The target was a type II toxin-antitoxin system mRNA interferase toxin of the RelE/StbE family, from Verrucomicrobiota.

Target sequence: MKTPRYDVEIGSNAQKQTDSLDAVIGASIERKILWLSENASSLIHRRLVGMPRNLEGLCKVRLGDYRILYWIYPEKKLIRIYRVQHRSEVYRDF

Starting nanobody (VHH) sequence, numbered sequentially along the chain: EVQLVESGGGLVQPGGSLTLSCAASGFTISNYIMAWYRQAPGKKRELVAGIFVDGSTYYMDSVKGRFTISRDNAKNSVYLQMNSLRAEDTAVYYCAATKGLFSPIKYWGQGTLVTVSS

In silico complex, binder last:
């Protein structure tokens, strides 16, 4: 049986961050997001600890030196992409 | 003026084949993810196939093994080879350009109708 696919919403800042990447890295990020959407129900989603209240429940997934931060809503089968950045930058505002 | 113009749609028997073409003008496709969507009467538009900048591809499950997306950046064109067509493949097919398969579509084509019927 094929794994149910989650809907994906990309926040405006995450979209800008992805758009600013060179084309090859950007394509890799999009493939990872697709992979996340197809595998969401079978994955252990790694929650960040110590987040401010407005970022509670935020998860991460890695792609090389890049991090994709997202929320997952199993009841809606929805993933919301919050941030896409190099690991050296992704946590600066926390 | 930016345009995506689809062609190659038509009436075909079940089990038959069609090749859809999408010619882009007013921009270059080389830095875009290109995709085919389809919309059957009374249904929501759905992603059928996508091709990333690096040439890797994605297909919805019901078309895997039957459909092949390809791109030719030199001709600024995208193609969808459709084999082993079924009645449920009947739809208007749209070419699309985007920065992400789940991101808003930047450019849409006008659509080309594919009808699979005896």

None of these binders was made or assayed; all structures and binding effects were computed predictions.

## Step 1: I33P, F52G and F102D

Adding I33P (CDR1), F52G (CDR2) and F102D (CDR3) to the starting design, which served as the first template, was predicted to weaken binding. The mutations removed three hydrophobic side chains together. Neither design could be placed reliably on the target, so contacts could not explain the decline.

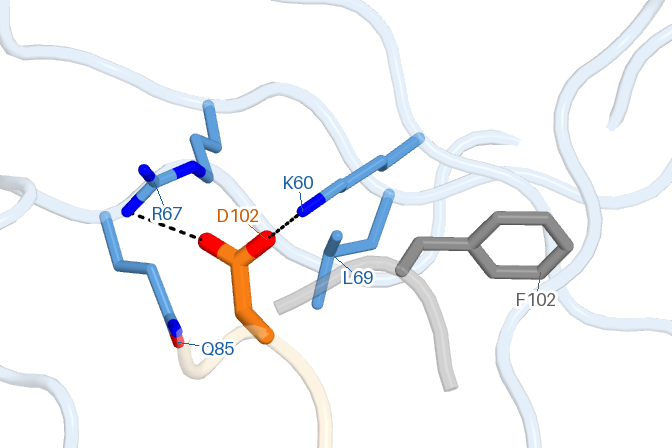
F102D near target Lys60, Arg67, Leu69 and Gln85, with the template laid onto the variant's pose (old side chain gray, new side chain orange, target residues blue). Throughout, dashed lines are the polar contacts of just the one model drawn; only those that persist from model to model count as bonds in the text.

## Step 2: F102I

The F102I variant showed poorer predicted binding. The mutation kept this CDR3 position hydrophobic but exchanged an aromatic ring for a β-branched chain. The binding mode remained uncertain, and the starting design was retained.

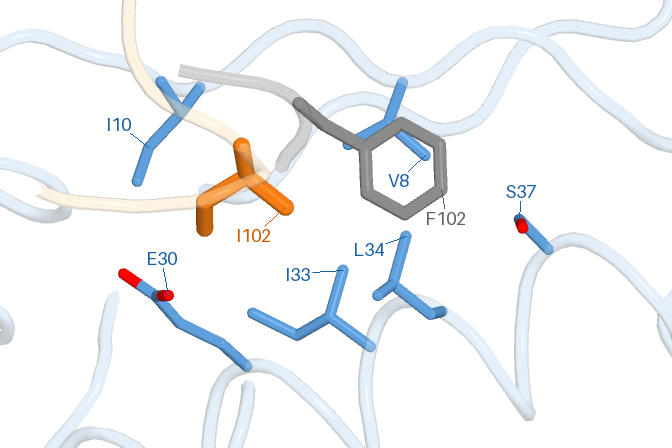
F102I with target Val8, Ile10, Glu30, Ile33, Leu34 and Ser37.

## Step 3: Y58R

Y58R was modelled as probably giving a worse binder. A flexible, positively charged side chain replaced a CDR2 aromatic, but there were no dependable contacts to compare for either residue.

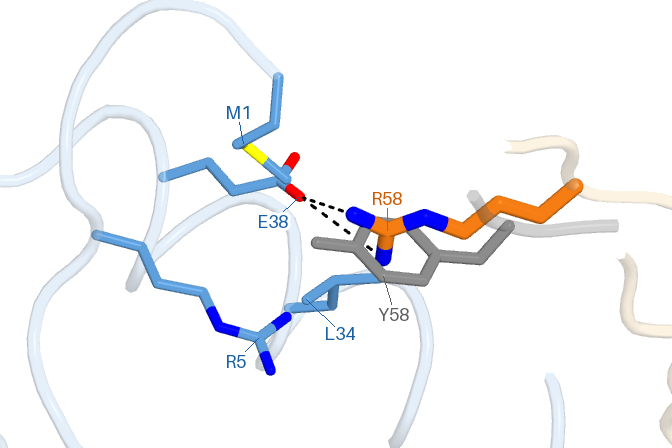
Y58R with target Met1, Arg5, Leu34 and Glu38.

## Step 4: D54S

The computed effect of D54S on binding was unfavorable. Serine removed a negative charge from CDR2 and shortened the side chain. The complex was still poorly defined, leaving the cause unknown.

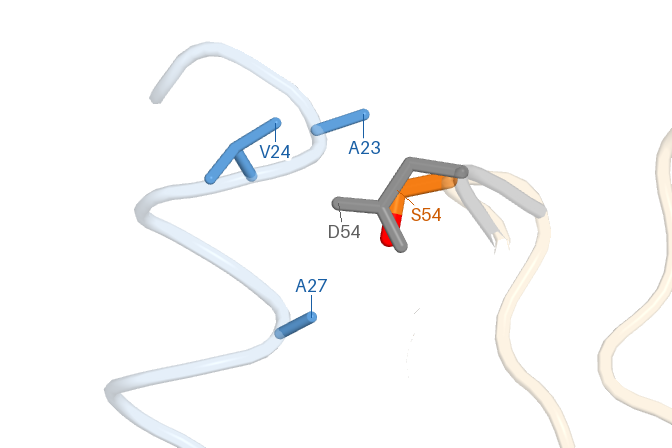
D54S near target Ala23, Val24 and Ala27, with the template laid onto the variant's pose.

## Step 5: L101H

With L101H, predicted target engagement was reduced relative to the template. A polar imidazole replaced an aliphatic side chain in CDR3. Lost hydrophobicity may have mattered, although no trustworthy structure supported that inference.

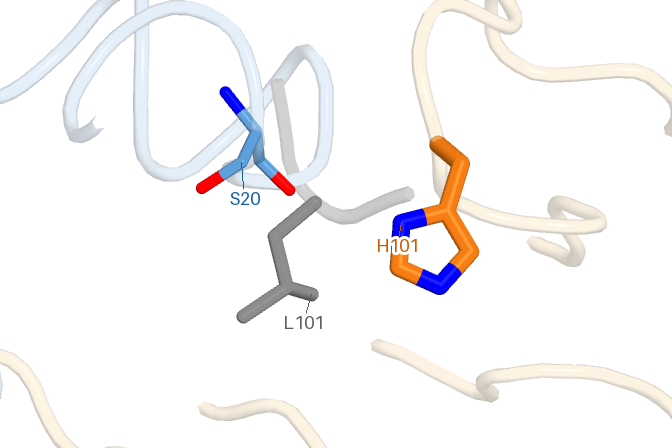
L101H near target Ser20, with the template laid onto the variant's pose.

## Step 6: F102T

Introducing F102T was expected to make binding weaker. Threonine made this CDR3 position smaller and more polar and, like isoleucine, branched it next to the backbone. The nanobody again had no reliable placement from which to read a cause.

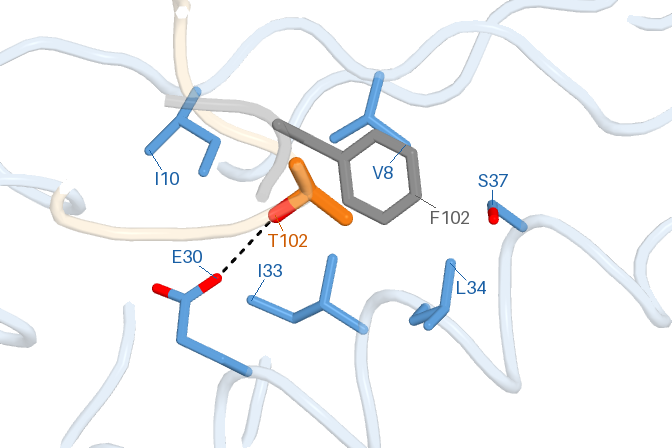
F102T with target Val8, Ile10, Glu30, Ile33, Leu34 and Ser37.

## Step 7: F52Y, Y58W and F102L

The variant carrying F52Y, Y58W and F102L showed far better predicted binding and became the template. Unlike the starting design, it adopted a well-defined pose. In CDR2, Tyr52 lay against target Ala27 and Arg31 and hydrogen-bonded to target Glu30, while Trp58 covered target Arg31 and Leu34. In CDR3, Leu102 nestled among target Ile10, Glu30, Ile33 and Leu34.

The added hydroxyl, the broader ring and the fit of leucine to a largely hydrophobic patch were all plausible contributors. No mutation was tested alone, so the credit could not be divided.

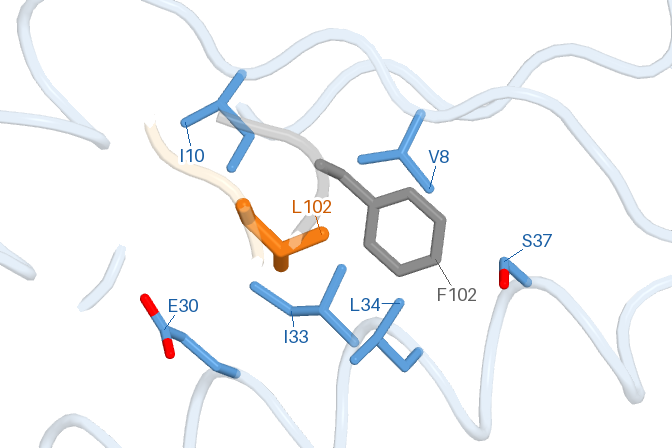
F102L with target Val8, Ile10, Glu30, Ile33, Leu34 and Ser37.

## Step 8: G100Y

By prediction, G100Y probably gave a much worse binder. Gly100 in CDR3 had only grazed target Glu30, and with tyrosine there the complex could no longer be modelled reliably. The loop may have needed the small size or backbone freedom of glycine.

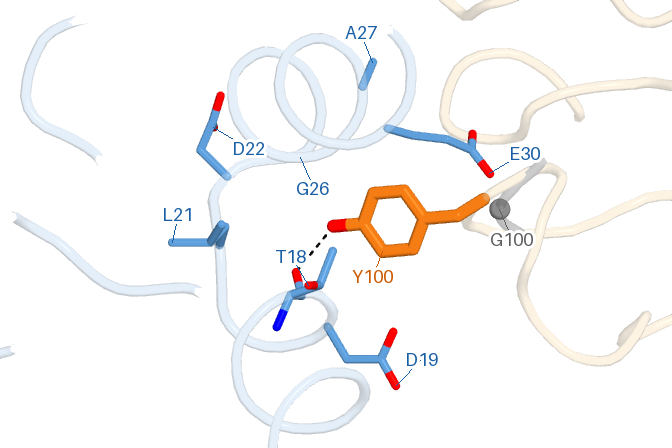
G100Y with nearby target residues, including Thr18, Asp19, Gly26, Ala27 and Glu30.

## Step 9: S103R

The predicted effect of S103R on binding was favorable, and the mutation was carried forward. Ser103 in CDR3 had hydrogen-bonded to target Gln15. Arginine instead rested against that residue and formed a salt bridge with target Asp19. Its length and positive charge apparently suited this acidic spot better than a short hydroxyl side chain did.

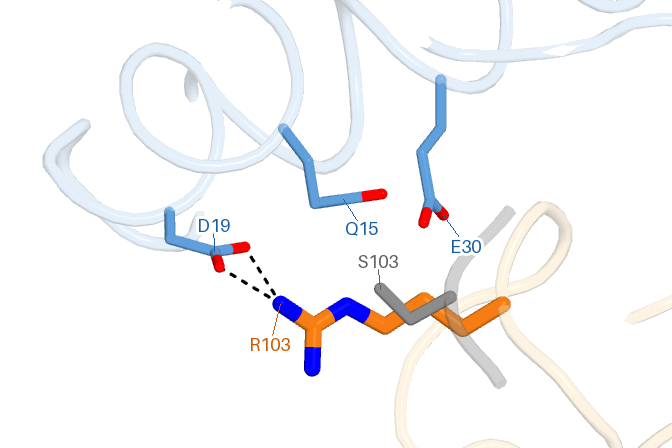
S103R with target Gln15, Asp19 and Glu30.

## Step 10: I29V

With I29V, modelled target engagement was comparable to that of the template. Neither residue at this CDR1 position made a persistent target contact, which probably explained why removing a methyl group mattered little. The mutation was not kept.

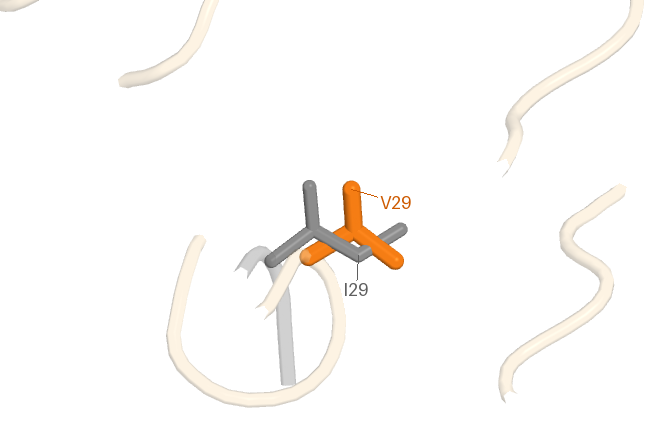
I29V, with no target residue close enough to be drawn.

## Step 11: Y52K

Adding Y52K was predicted to make binding far weaker. Binder Tyr52 had contacted target Ala27 and Arg31 and hydrogen-bonded to target Glu30, whereas the lysine variant had no dependable pose. Lysine could in principle have paired with the glutamate, but it lacked a flat ring and may have been repelled by the neighboring arginine.

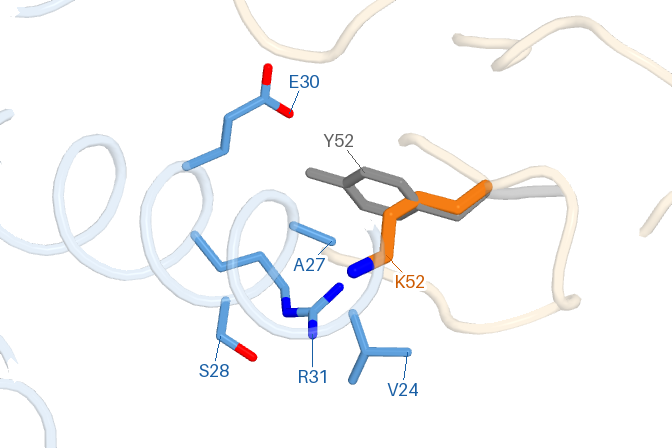
Y52K near target Val24, Ala27, Ser28, Glu30 and Arg31, with the variant laid onto the template's pose.

## Step 12: N31S

The N31S variant showed essentially unchanged predicted binding. This CDR1 position had no lasting contact with the target before or after the mutation, consistent with tolerance of either small polar residue. The template retained Asn31.

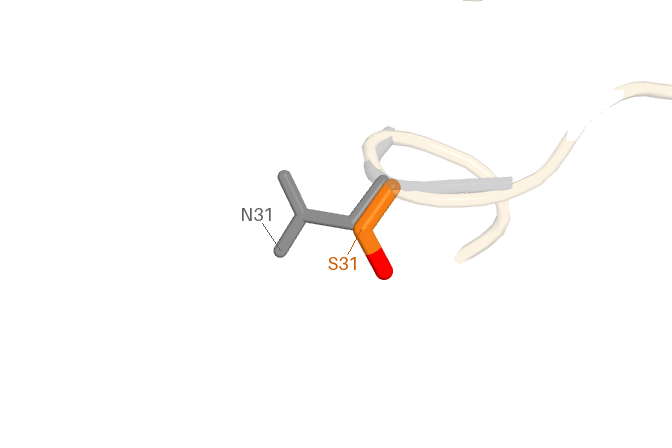
N31S, with no target residue near enough to be shown.

## Step 13: I33V, D54Q and I105V

Together, I33V, D54Q and I105V were modelled as probably giving a better binder, and all three entered the template. In CDR2, Asp54 had only brushed target Val24, whereas the longer, neutral Gln54 settled against it. Binder Tyr52 also gained packing against target Glu30. Positions 33 (CDR1) and 105 (CDR3) made no consistent target contact as either isoleucine or valine.

An uncharged side chain plausibly suited the nonpolar target valine better than a carboxylate. However, D54Q was not isolated, and the other two mutations could have helped by adjusting the loops.

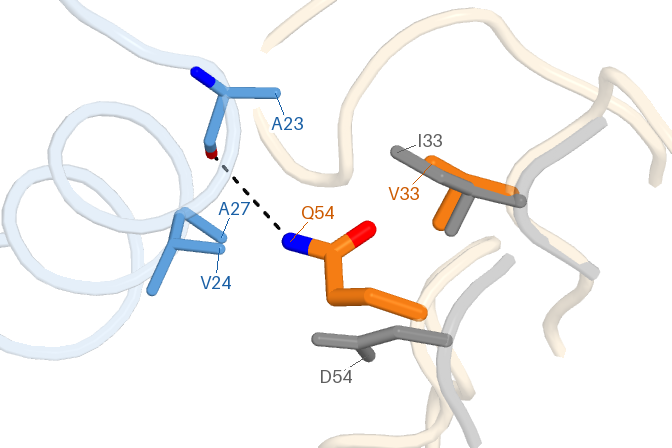
D54Q and I33V with target Ala23, Val24 and Ala27.

## Step 14: Y59R

The computed effect of Y59R on binding was strongly unfavorable. Tyr59 in CDR2 had made only marginal contact with target Glu38. The variant took a different pose, in which Arg59 formed backbone-to-backbone hydrogen bonds with target Val8 and Ile10 and lay against target Glu9 in a salt bridge. These interactions apparently did not compensate for leaving the earlier binding mode.

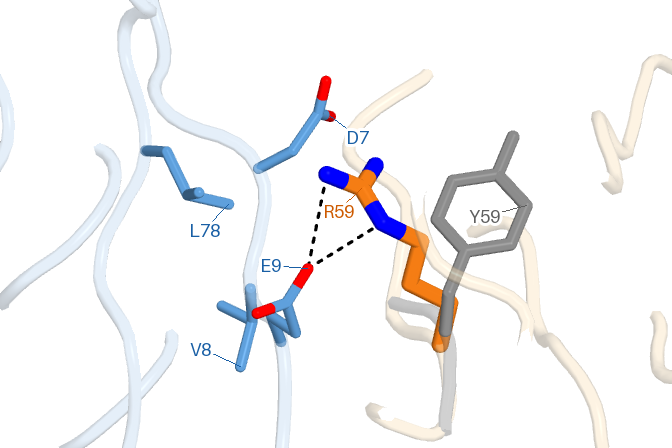
Y59R near target Asp7, Val8, Glu9 and Leu78, with the template laid onto the variant's pose.

## Step 15: Q54D, W58Y and R103S

With Q54D, W58Y and R103S, predicted target engagement was greatly reduced relative to the template. Each mutation restored a starting residue. Asp54 scarcely reached target Val24, and Ser103 exchanged the salt bridge to target Asp19 for a hydrogen bond to target Gln15. Tyr58 still covered target Arg31 and Leu34, but hydrogen-bonded to target Glu38 where tryptophan had packed against it. Binder Tyr52 also lost its packing against target Glu30.

The new hydrogen bonds seemed a poor substitute for the packing and charge pairing, although no single mutation could be held responsible.

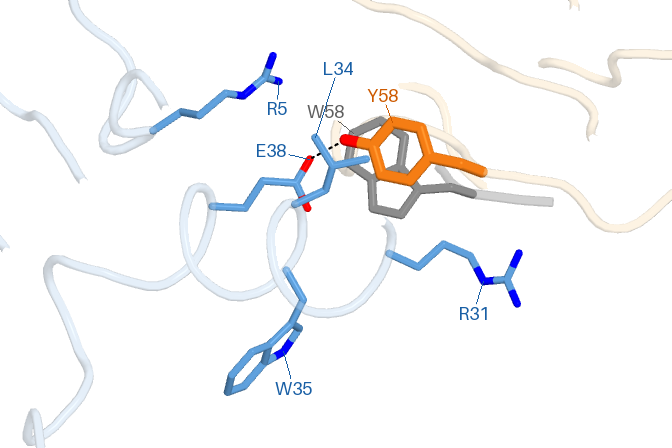
W58Y with target Arg5, Arg31, Leu34, Trp35 and Glu38.

## Step 16: G100R

Introducing G100R was expected to weaken binding greatly. Where glycine had only skimmed target Glu30, arginine pressed against it and hydrogen-bonded to the backbone of target Thr18. Binder Leu102 also gained a backbone hydrogen bond to target Glu30, but binder Tyr52 lost its packing against target Glu30 and Arg31. Taken with G100Y, this suggested that bulk at this CDR3 position disturbed the surrounding interface, even when it made contacts of its own.

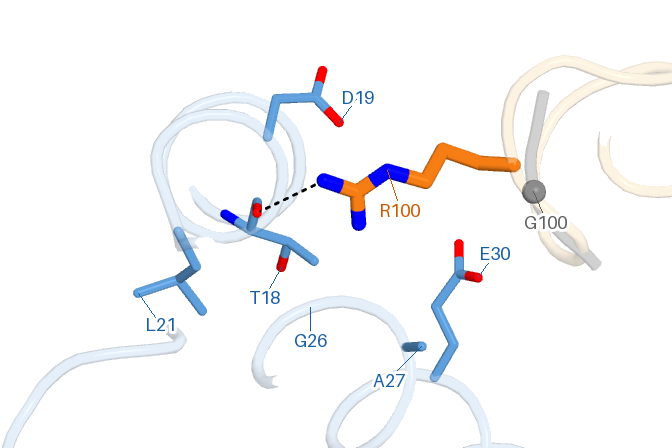
G100R with target Thr18, Asp19, Leu21, Gly26, Ala27 and Glu30.

## Step 17: S56Y, L101V and L102R

The variant carrying S56Y, L101V and L102R showed much poorer predicted binding and could not be placed reliably. In the template, Ser56 of CDR2 had hydrogen-bonded to target Arg31. Leu101 of CDR3 had contacted target Leu34 and made a backbone hydrogen bond to target Glu30, while Leu102 occupied the patch around target Ile10, Ile33 and Leu34.

A charge in that patch was a plausible liability, but so were added bulk at binder position 56 and a shorter chain at 101.

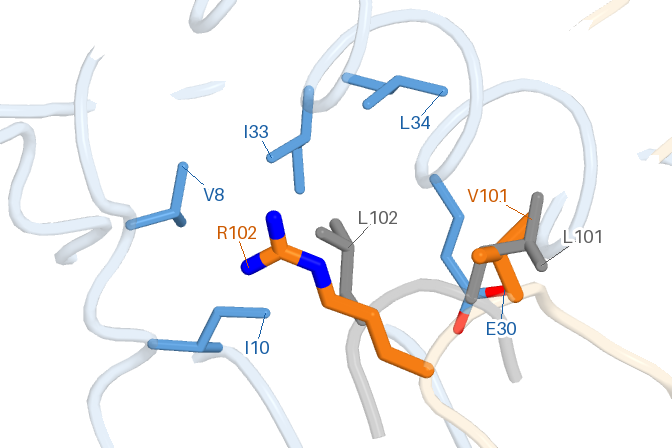
L102R and L101V with target Val8, Ile10, Glu30, Ile33 and Leu34.

## Step 18: W58F, L102V and R103D

By prediction, W58F, L102V and R103D together probably gave a far worse binder, and its binding mode was undefined. Phenylalanine offered less surface than tryptophan for target Arg31, Leu34 and Glu38, and valine had less reach into the hydrophobic patch. Aspartate put a like charge where arginine had paired with target Asp19. Any of these could have contributed, and none was kept.

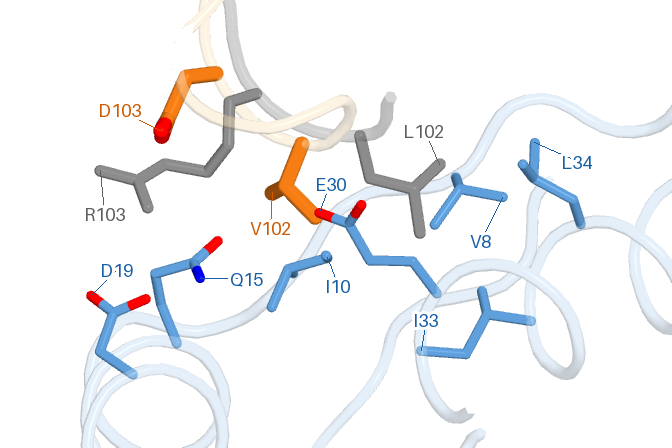
L102V and R103D near target Ile10, Gln15, Asp19, Glu30, Ile33 and Leu34, with the variant laid onto the template's pose.

## Final design and target preferences

The best design overall was the template from step 13. It carried I33V, F52Y, D54Q, Y58W, F102L, S103R and I105V, had a confidently modelled interface, and was predicted to bind far better than the starting design.

Final sequence: EVQLVESGGGLVQPGGSLTLSCAASGFTISNYVMAWYRQAPGKKRELVAGIYVQGSTWYMDSVKGRFTISRDNAKNSVYLQMNSLRAEDTAVYYCAATKGLLRPVKYWGQGTLVTVSS

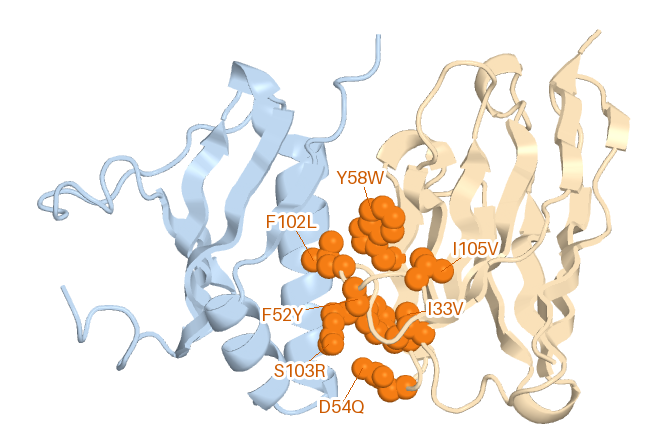
The whole final complex, with the target in pale blue, the binder in pale orange and the side chains that differ from the start as orange spheres.

The predictions favored a binder whose CDR2 and CDR3 gripped the helical target surface from Val24 to Glu38. In CDR2, this meant tyrosine at 52, with a ring against target Ala27, Glu30 and Arg31 and a hydrogen bond to the glutamate, and a broad tryptophan at 58 over target Arg31, Leu34 and Glu38. These were accompanied by a neutral glutamine at 54 against target Val24 and a small, hydrogen-bonding serine at 56 beside target Arg31.

In CDR3, the predictions favored glycine at 100, leucine at 101 against target Leu34, leucine at 102 in the patch around target Ile10 and Ile33, and arginine at 103 to pair with target Asp19. S103R was the only gain isolated by a single mutation; the other gains came in combinations.

The framework extended the modelled interface, although these positions were never varied. Binder Lys44 formed a salt bridge with target Asp7, binder Leu47 contacted target Arg5 and Leu34, and binder Ser62 hydrogen-bonded to target Lys2. Binder Asp61 made a backbone hydrogen bond to target Glu38 despite their like charges.

Conservative changes at binder positions 29 and 31 made little predicted difference. The predictions disfavored bulky residues at 100, lysine at 52 and arginine at 59, as well as combinations that shortened or charged Leu102, or that shrank Trp58 while removing the positive charge at 103.